Mutating a minibinder against flagellar protein FliT

The target was flagellar protein FliT from Oceanospirillaceae.

Target sequence: MAALSISQASELIWELNQTLEDAYWEASSMEEKDRIFNLIQLMMGEYMELLKVSVQDHHYDYEVISTSQEVLLQVMKDLQHAQMSIPRRQRTSVRLASLLNRLTAHMTAP

Starting binder sequence: MSPEEKEELAEEIEEQIEAAQESLRGSRELREALRAAEAEEEDDDDEDDDDEEAAEEEAEELRERIREKFMEIMSQLMEIFQIYIELAQ

The predicted pose of the binder on its target:
């Protein structure tokens, strides 16, 4: 897949954060809530670091800033596997799966 | 926009990001308190209904505070993004 620009990554991460919040309140078990909350923390932190970089120079392709790419990828994969339980709202589940797939596909490209 | 105005906006963005980071840390503290409150609910044998009801009320208050904190963080980030848009022009 083509590399993401800083602007494209910002948009994707913002939408992911909003969708994760919906999923957090729709989750029925504390285990599901914990996994979603952990990813919210990572993605909100990443968004904040992305804004700092964007103020100075947004010419670069997006790369994970706030943590290692391997850590972030593992947290997203764990959530994707746990999401095999059906969330309360199908719209939220479909949107979350789409956003996670788009972001993880970028990270797993060579 | 003048170079001085750009620098002032950039400094404002950094200050607001620091505030948002503090709010994010606050949400972690609220989550830990919620986990403790929910663990007391689960570990309760239902031998004392008054204690169980108080634990449920505490947990519900913490859930509302977390919801408010999430809304606060998203609002902070939206304001920062608007300043960024002004800088990009």
């Amino acid at each position: 897949m083509a590399a993401l620009s800083i602007s494209q990554a910002s948009e994707l991460i913002w939408e992911l954060n909003q969708t994760l919040e919906d999923a957090y309140w729709e989750a029925s078990s504390m285990e599901e809530k914990d996994r979603i909350f952990n990813l919210i923390q990572l993605m909100m932190g990443e968004y904040m670091e992305l804004l700092k970089v964007s103020v100075q120079d947004h010419h670069y392709d997006y790369e994970v800033i706030s943590t290692s790419q391997e850590v972030l990828l593992q947290v997203m994969k764990d959530l994707q596997h746990a999401q095999m339980s059906i969330p309360r709202r199908q719209r939220t589940s479909v949107r979350l799966a789409s956003l996670l797939n788009r972001l993880t596909a970028h990270m797993t490209a060579p | 926009m003048s170079p001085e105005e750009k620098e002032e906006l950039a400094e404002e963005i950094e200050e607001q990001i620091e505030a948002a980071q503090e709010s994010l840390r606050g949400s972690r503290e609220l989550r830990e308190a919620l986990r403790a409150a929910e663990a007391e609910e689960e570990d309760d044998d239902d031998e004392d209904d008054d204690d169980e009801e108080a634990a449920e009320e505490e947990a519900e208050e913490l859930r509302e505070r977390i919801r408010e904190k999430f809304m606060e963080i998203m609002s902070q980030l939206m304001e920062i993004f608007q300043i960024y848009i002004e800088l990009a022009q």

All structures and outcomes below are computed predictions, and none was measured in an experiment.

Under Phe70→Ile and Leu87→Lys, both in the binder's second helix, the predicted interface became much weaker. Phe70 had nestled among the target's Glu21, Tyr24, Trp25, Phe37 and Ile40, whereas isoleucine reached only Ile40 and Met44. Lys87 gave up leucine's nonpolar contact with target Val55. Either loss could have mattered, and the starting design remained the parent on which new mutations were made.

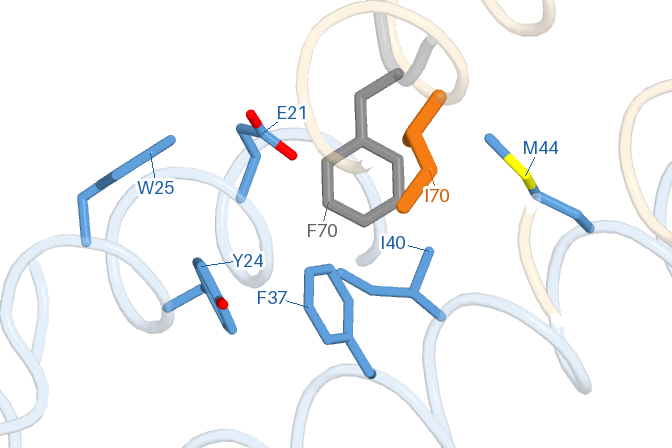
Phe70→Ile near target Tyr24, Trp25, Phe37 and Ile40, with the old side chain gray, the new one orange and target residues blue. Throughout, dashed lines are the polar contacts of just the one model drawn; the discussion ignores those that don't recur across predictions.

Glu38→Arg with Arg67→Lys probably left the binder holding the target far less tightly. Glu38, in the first helix, had only grazed target Met30, and Arg67, in the second, had lain against target Trp25. The new complex could not be modelled reliably, so its contacts offered no explanation. The parent was retained.

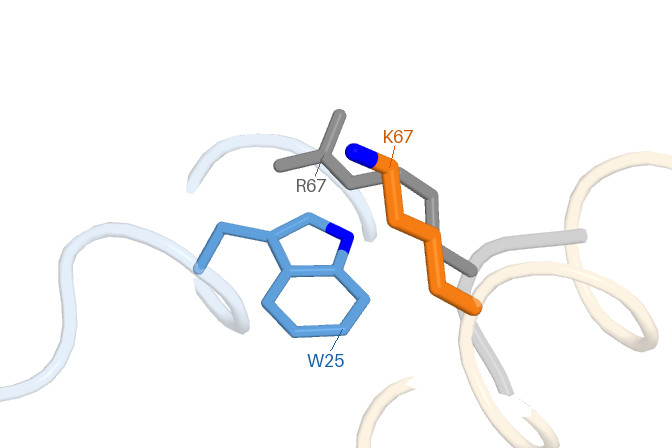
Arg67→Lys beside target Trp25.

For Glu32→Leu, the predicted binding verdict was neutral. Neither side chain made lasting contact with the target from this first-helix position, so the added hydrophobic surface apparently had nothing to bury against. Elsewhere, binder Tyr84 slipped off target Val55. The mutation was not kept.

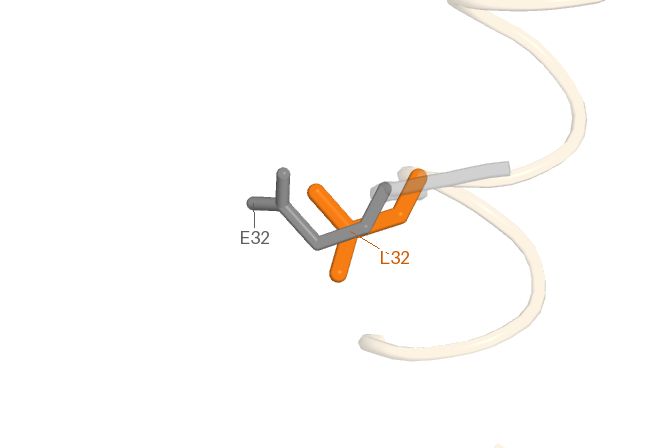
Glu32→Leu, with no target residue close enough to be drawn.

In the predictions, Leu24→His with Arg31→Phe appeared to compromise binding severely. On the first helix, Leu24 had rested against the target's Gln41, Met44 and Met48, while Arg31 had formed a salt bridge to Asp34, hydrogen-bonded to Asn38 and leaned on Phe37. Histidine brought polarity to a largely greasy patch, and phenylalanine could make neither polar bond. With no dependable structure, these remained possible explanations, and both mutations were dropped.

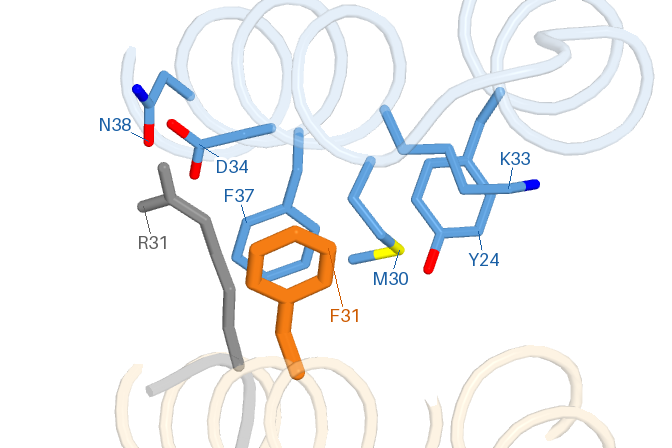
Arg31→Phe near target Asp34, Phe37 and Asn38.

The computed outcome of Ala20→Ile and Leu77→Asn for engagement of the target was a large loss. Ala20 had sat against target Met48, and Leu77, on the other helix, against Trp14, Tyr47 and Met48. Isoleucine may have crowded a tight space, or asparagine's amide may have been costly to bury, but the binder's placement was too uncertain to tell. The parent stood.

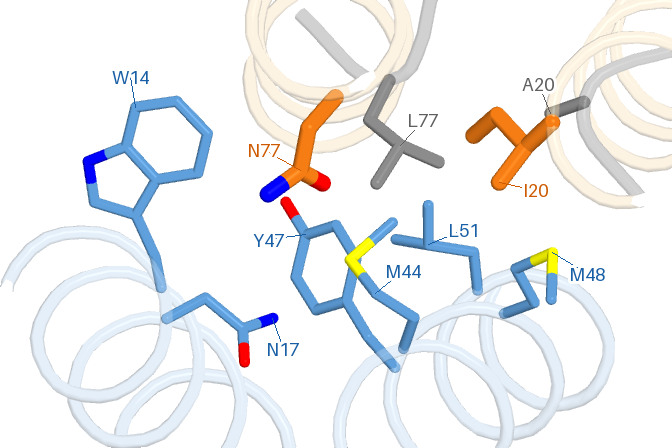
Leu77→Asn and Ala20→Ile near target Trp14, Tyr47 and Met48.

With Arg31→Lys, the binder's expected hold was neither tighter nor looser. Lysine preserved the salt bridge to target Asp34 and the contact with Phe37, trading the Asn38 hydrogen bond for contact with Tyr24. Binder Arg28 also stopped resting on target Gln41. Arginine's particular bonding pattern thus seemed dispensable, though lysine was not adopted.

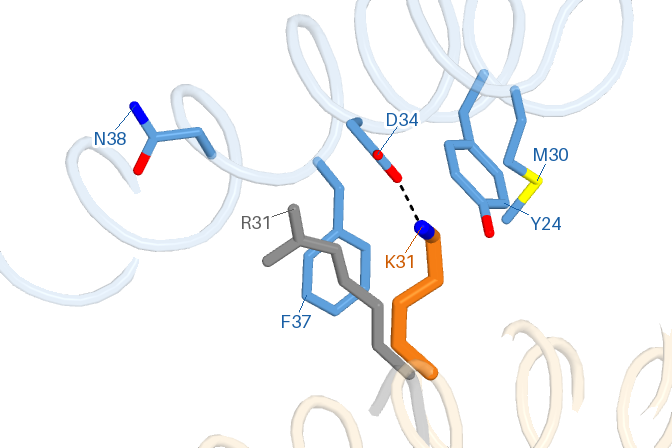
Arg31→Lys near target Tyr24, Asp34, Phe37 and Asn38.

Under Arg35→Pro and Phe70→Ala, the interface was predicted to weaken sharply, and no trustworthy arrangement of the complex emerged. Proline removed the charge that had paired with target Asp34 and, lacking a backbone NH, may have disrupted the first helix. Alanine removed the ring that had fitted among the target's aromatic residues. Either could have been responsible, and neither was kept.

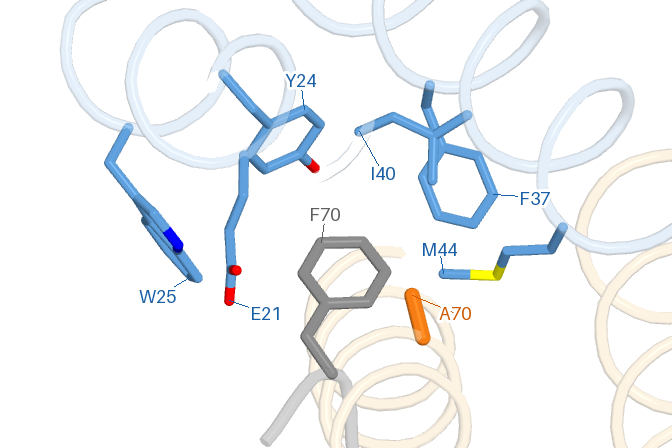
Phe70→Ala near target Tyr24, Trp25, Phe37 and Ile40.

Met74→Leu, in the second helix, probably left the binder attached less tightly. Methionine had touched the target's Trp14, Gln18 and Met44. The shorter, branched leucine lost Gln18, and binder Phe70 lost its contact with target Trp25. This suggested that a compact hydrophobe was poorly suited to reaching the polar edge of the site. The parent was unchanged.

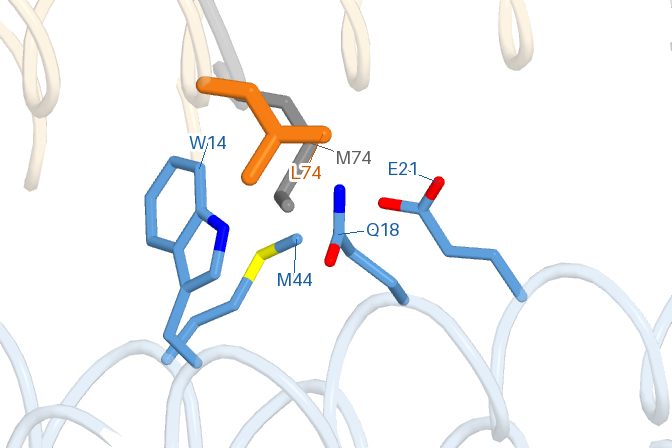
Met74→Leu near target Trp14, Gln18, Glu21 and Met44.

For Leu24→Lys with Ile73→Val, the predicted verdict was strongly unfavorable. The binder settled in a different orientation, with Lys24 near the like-charged target Lys52 instead of against Gln41, Met44 and Met48. The shorter Val73 no longer reached target Met44. Stripping nonpolar cover from these methionines plausibly undid the original fit, and the pair was discarded.

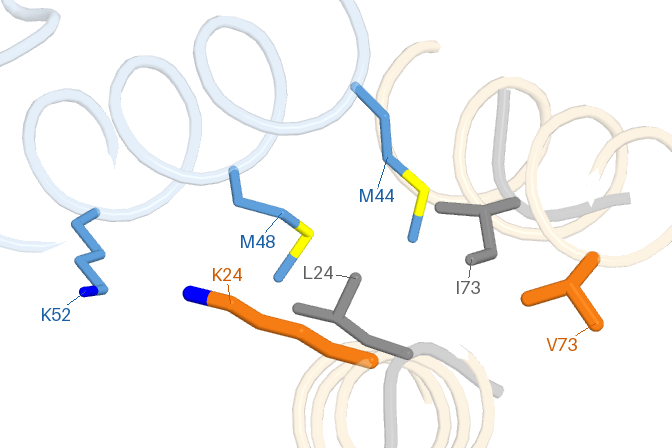
Leu24→Lys and Ile73→Val near target Met44, Met48 and Lys52, with the old binder superimposed on the new pose.

In the model, Arg31→Tyr with Met74→Lys appeared to boost binding. Tyr31 gave up the salt bridge but hydrogen-bonded to both the side chain and backbone of target Asp34, with its ring against Tyr24 and Phe37. Lys74 exchanged methionine's packing for a salt bridge to target Glu21. Both residues seemed suited to places where aromatic and acidic groups lie together, although their contributions could not be separated. This design became the parent.

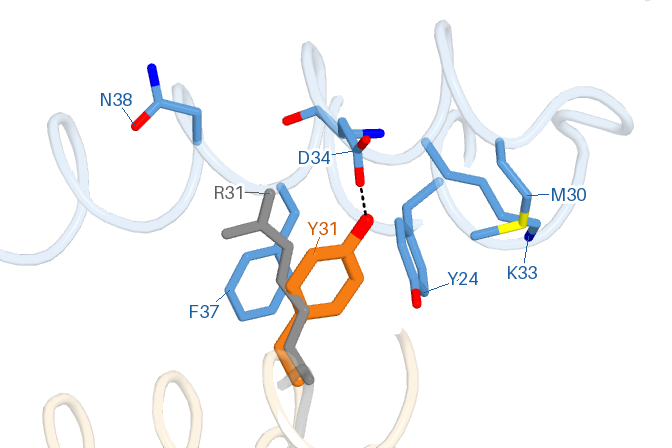
Arg31→Tyr near target Tyr24, Asp34 and Phe37.

The computed outcome of Ile13→Phe was an improvement in engagement. Early in the first helix, isoleucine had touched only target Val55, whereas the ring also covered Leu51 and Lys52. Binder Phe81 and Tyr84 closed in on Leu51 too, and Leu24 gained a backbone hydrogen bond with target Gln41. Fuller hydrophobic burial probably outweighed the losses, which separated binder Ile17, Gln21 and Leu24 from target Leu51, Glu49 and Met48, respectively. Phe13 was carried forward.

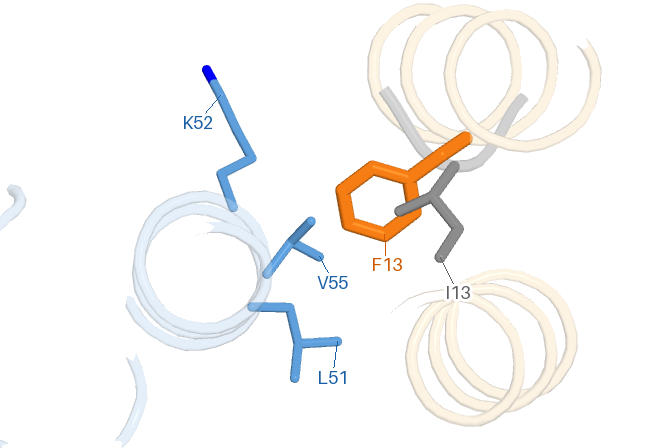
Ile13→Phe near target Leu51, Lys52 and Val55.

With Leu34→Val and Leu77→Ile, the binder's expected hold was looser. Val34 lost a marginal contact with target Tyr24, but Ile77 kept leucine's partners, Trp14, Tyr47 and Met48. Binder Gln21 and Arg28 even gained hydrogen bonds to target Glu49 and Asn38. The contacts did not explain the decline, although both new residues are β-branched and suit helices less well than leucine. Neither was retained.

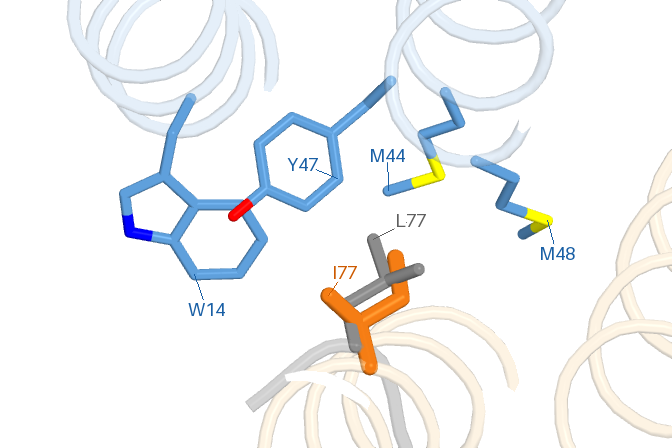
Leu77→Ile near target Trp14, Tyr47 and Met48.

Under Lys74→Ser, the predicted interface became neither stronger nor weaker. In the current parent, lysine touched target Trp14, hydrogen-bonded to Gln18 and formed its salt bridge with Glu21. Serine hydrogen-bonded to both Gln18 and Glu21, suggesting that a polar link could serve without a positive charge. Lys74 stayed.

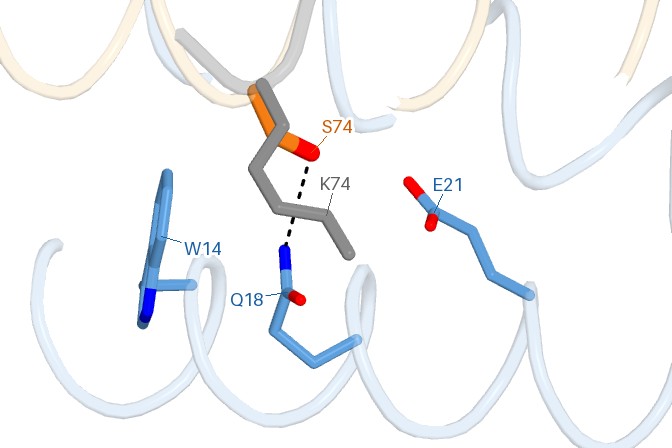
Lys74→Ser near target Trp14, Gln18 and Glu21.

Phe13→Leu with Phe70→His probably left the binder gripping less tightly. Leu13 reached only target Val55, and the smaller, more polar His70 retained only Phe37. Binder Ile66 also came away from target Trp25. Regained contacts from binder Gln21 to target Glu49 and from Leu24 to Met48 apparently could not offset the shrinkage at both sites, so the parent was kept.

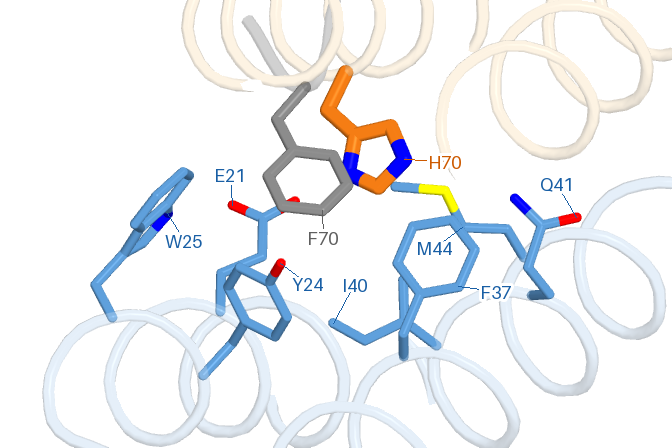
Phe70→His near target Tyr24, Trp25, Phe37 and Ile40.

For Leu24→Phe with Tyr84→Leu, the computed verdict was heavily unfavorable. Phe24 touched the target's Gln41, Met44 and Met48 but lost the backbone hydrogen bond to Gln41, which binder Arg28 also stopped resting on. Leu84 kept tyrosine's partners, Leu51, Ser54 and Val55, and binder Ile80 gained Leu51. Such modest shifts hardly explained so large a drop, though the ring at 24 may have fitted awkwardly. Both mutations were set aside.

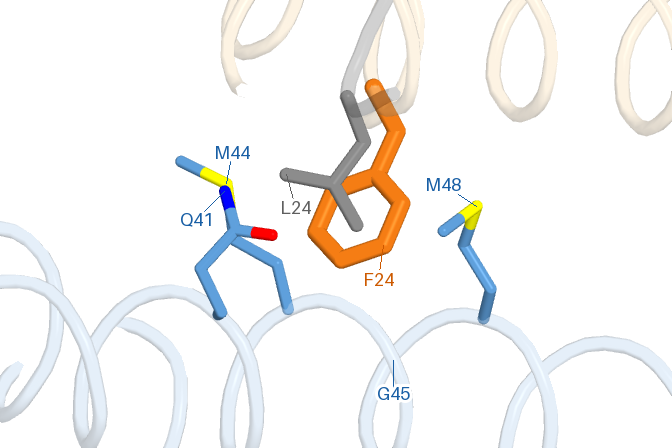
Leu24→Phe near target Gln41, Met44, Gly45 and Met48.

In the predictions, Ser27→Phe with Glu38→Ser appeared to strengthen binding. Position 27, in the first helix, traded a hydrogen bond to target Gln41 for aromatic contact with Phe37, which binder Phe70 relinquished. Ser38, like glutamate, only skimmed target Met30. Binder Tyr31 and Ile66 gained contacts with target Met30 and Tyr24, respectively. Added nonpolar burial was a plausible cause, but neither mutation was tried alone. Both entered the new parent.

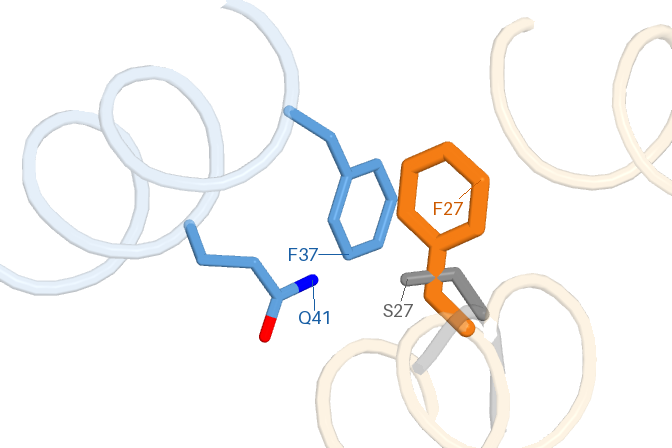
Ser27→Phe near target Phe37 and Gln41.

The computed outcome of Arg67→Glu with Ile80→Met was essentially no change in engagement. Glu67 still lay against target Trp25, suggesting that this contact relied more on the carbon chain than on charge. Met80 added target Leu51 to its Met48 contact. Binder Leu24, Phe27 and Phe70 gained contacts with the target's methionines, while Arg28 lost Phe37. More contacts brought no evident benefit, and the parent remained.

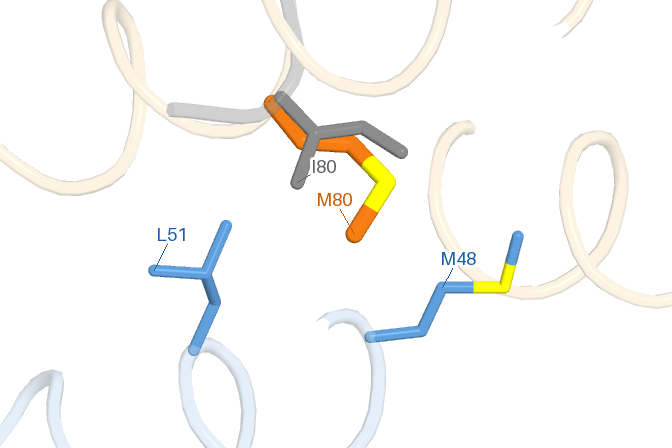
Ile80→Met near target Met48 and Leu51.

With Ala88→Ser, the binder's expected hold was about the same. At the tip of the second helix, alanine had just brushed His58 in a target loop, and serine found no persistent partner. The position seemed peripheral, and the mutation was not adopted.

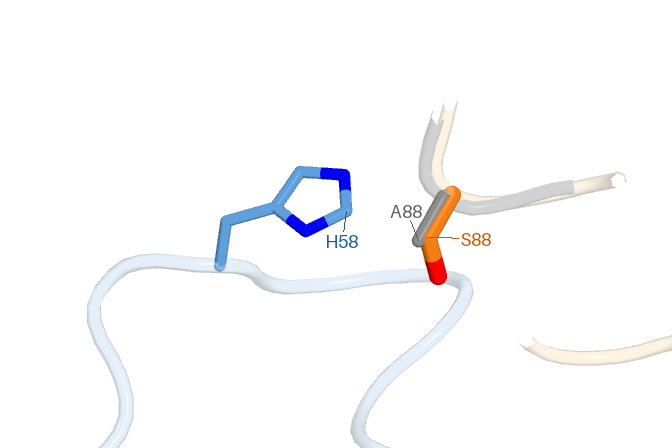
Ala88→Ser beside target His58.

The best design overall carried Ile13→Phe, Ser27→Phe, Arg31→Tyr, Glu38→Ser and Met74→Lys. It had a confidently modelled interface and was predicted to bind far better than the starting design.

Final binder sequence: MSPEEKEELAEEFEEQIEAAQESLRGFRELYEALRAASAEEEDDDDEDDDDEEAAEEEAEELRERIREKFMEIKSQLMEIFQIYIELAQ

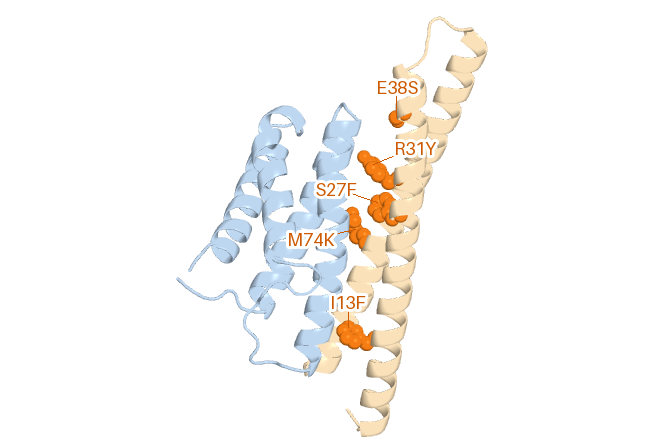
The whole final complex, with the target pale blue, the binder pale orange and side chains that differ from the start as orange spheres.

The predictions favored a binder whose two helices covered the target's hydrophobic strip. At one end, phenylalanine at binder position 13, the only gain traced to a single mutation, spanned target Leu51, Lys52 and Val55, supported by binder Phe81, Tyr84 and Leu87. In the middle, binder Ala20, Leu24, Ile73 and Leu77 supplied aliphatic cover for target Trp14, Met44, Tyr47 and Met48. At the other end, aromatic rings at binder positions 27, 31 and 70 met target Tyr24, Trp25 and Phe37.

Along the edges, the predictions favored polar partners for target Asp34, provided by binder Tyr31 and Arg35, and for target Gln18 and Glu21, where lysine or serine at binder position 74 served better than leucine seemed to. Binder positions 32 and 88 offered little with the substitutions tried.

The predictions argued against leucine at 74, and against replacing Leu24, Phe70 or Leu77, even with other hydrophobic residues. Those three were only ever mutated alongside another position, so their individual importance remained an inference, but every design that altered one of them was predicted to bind more weakly.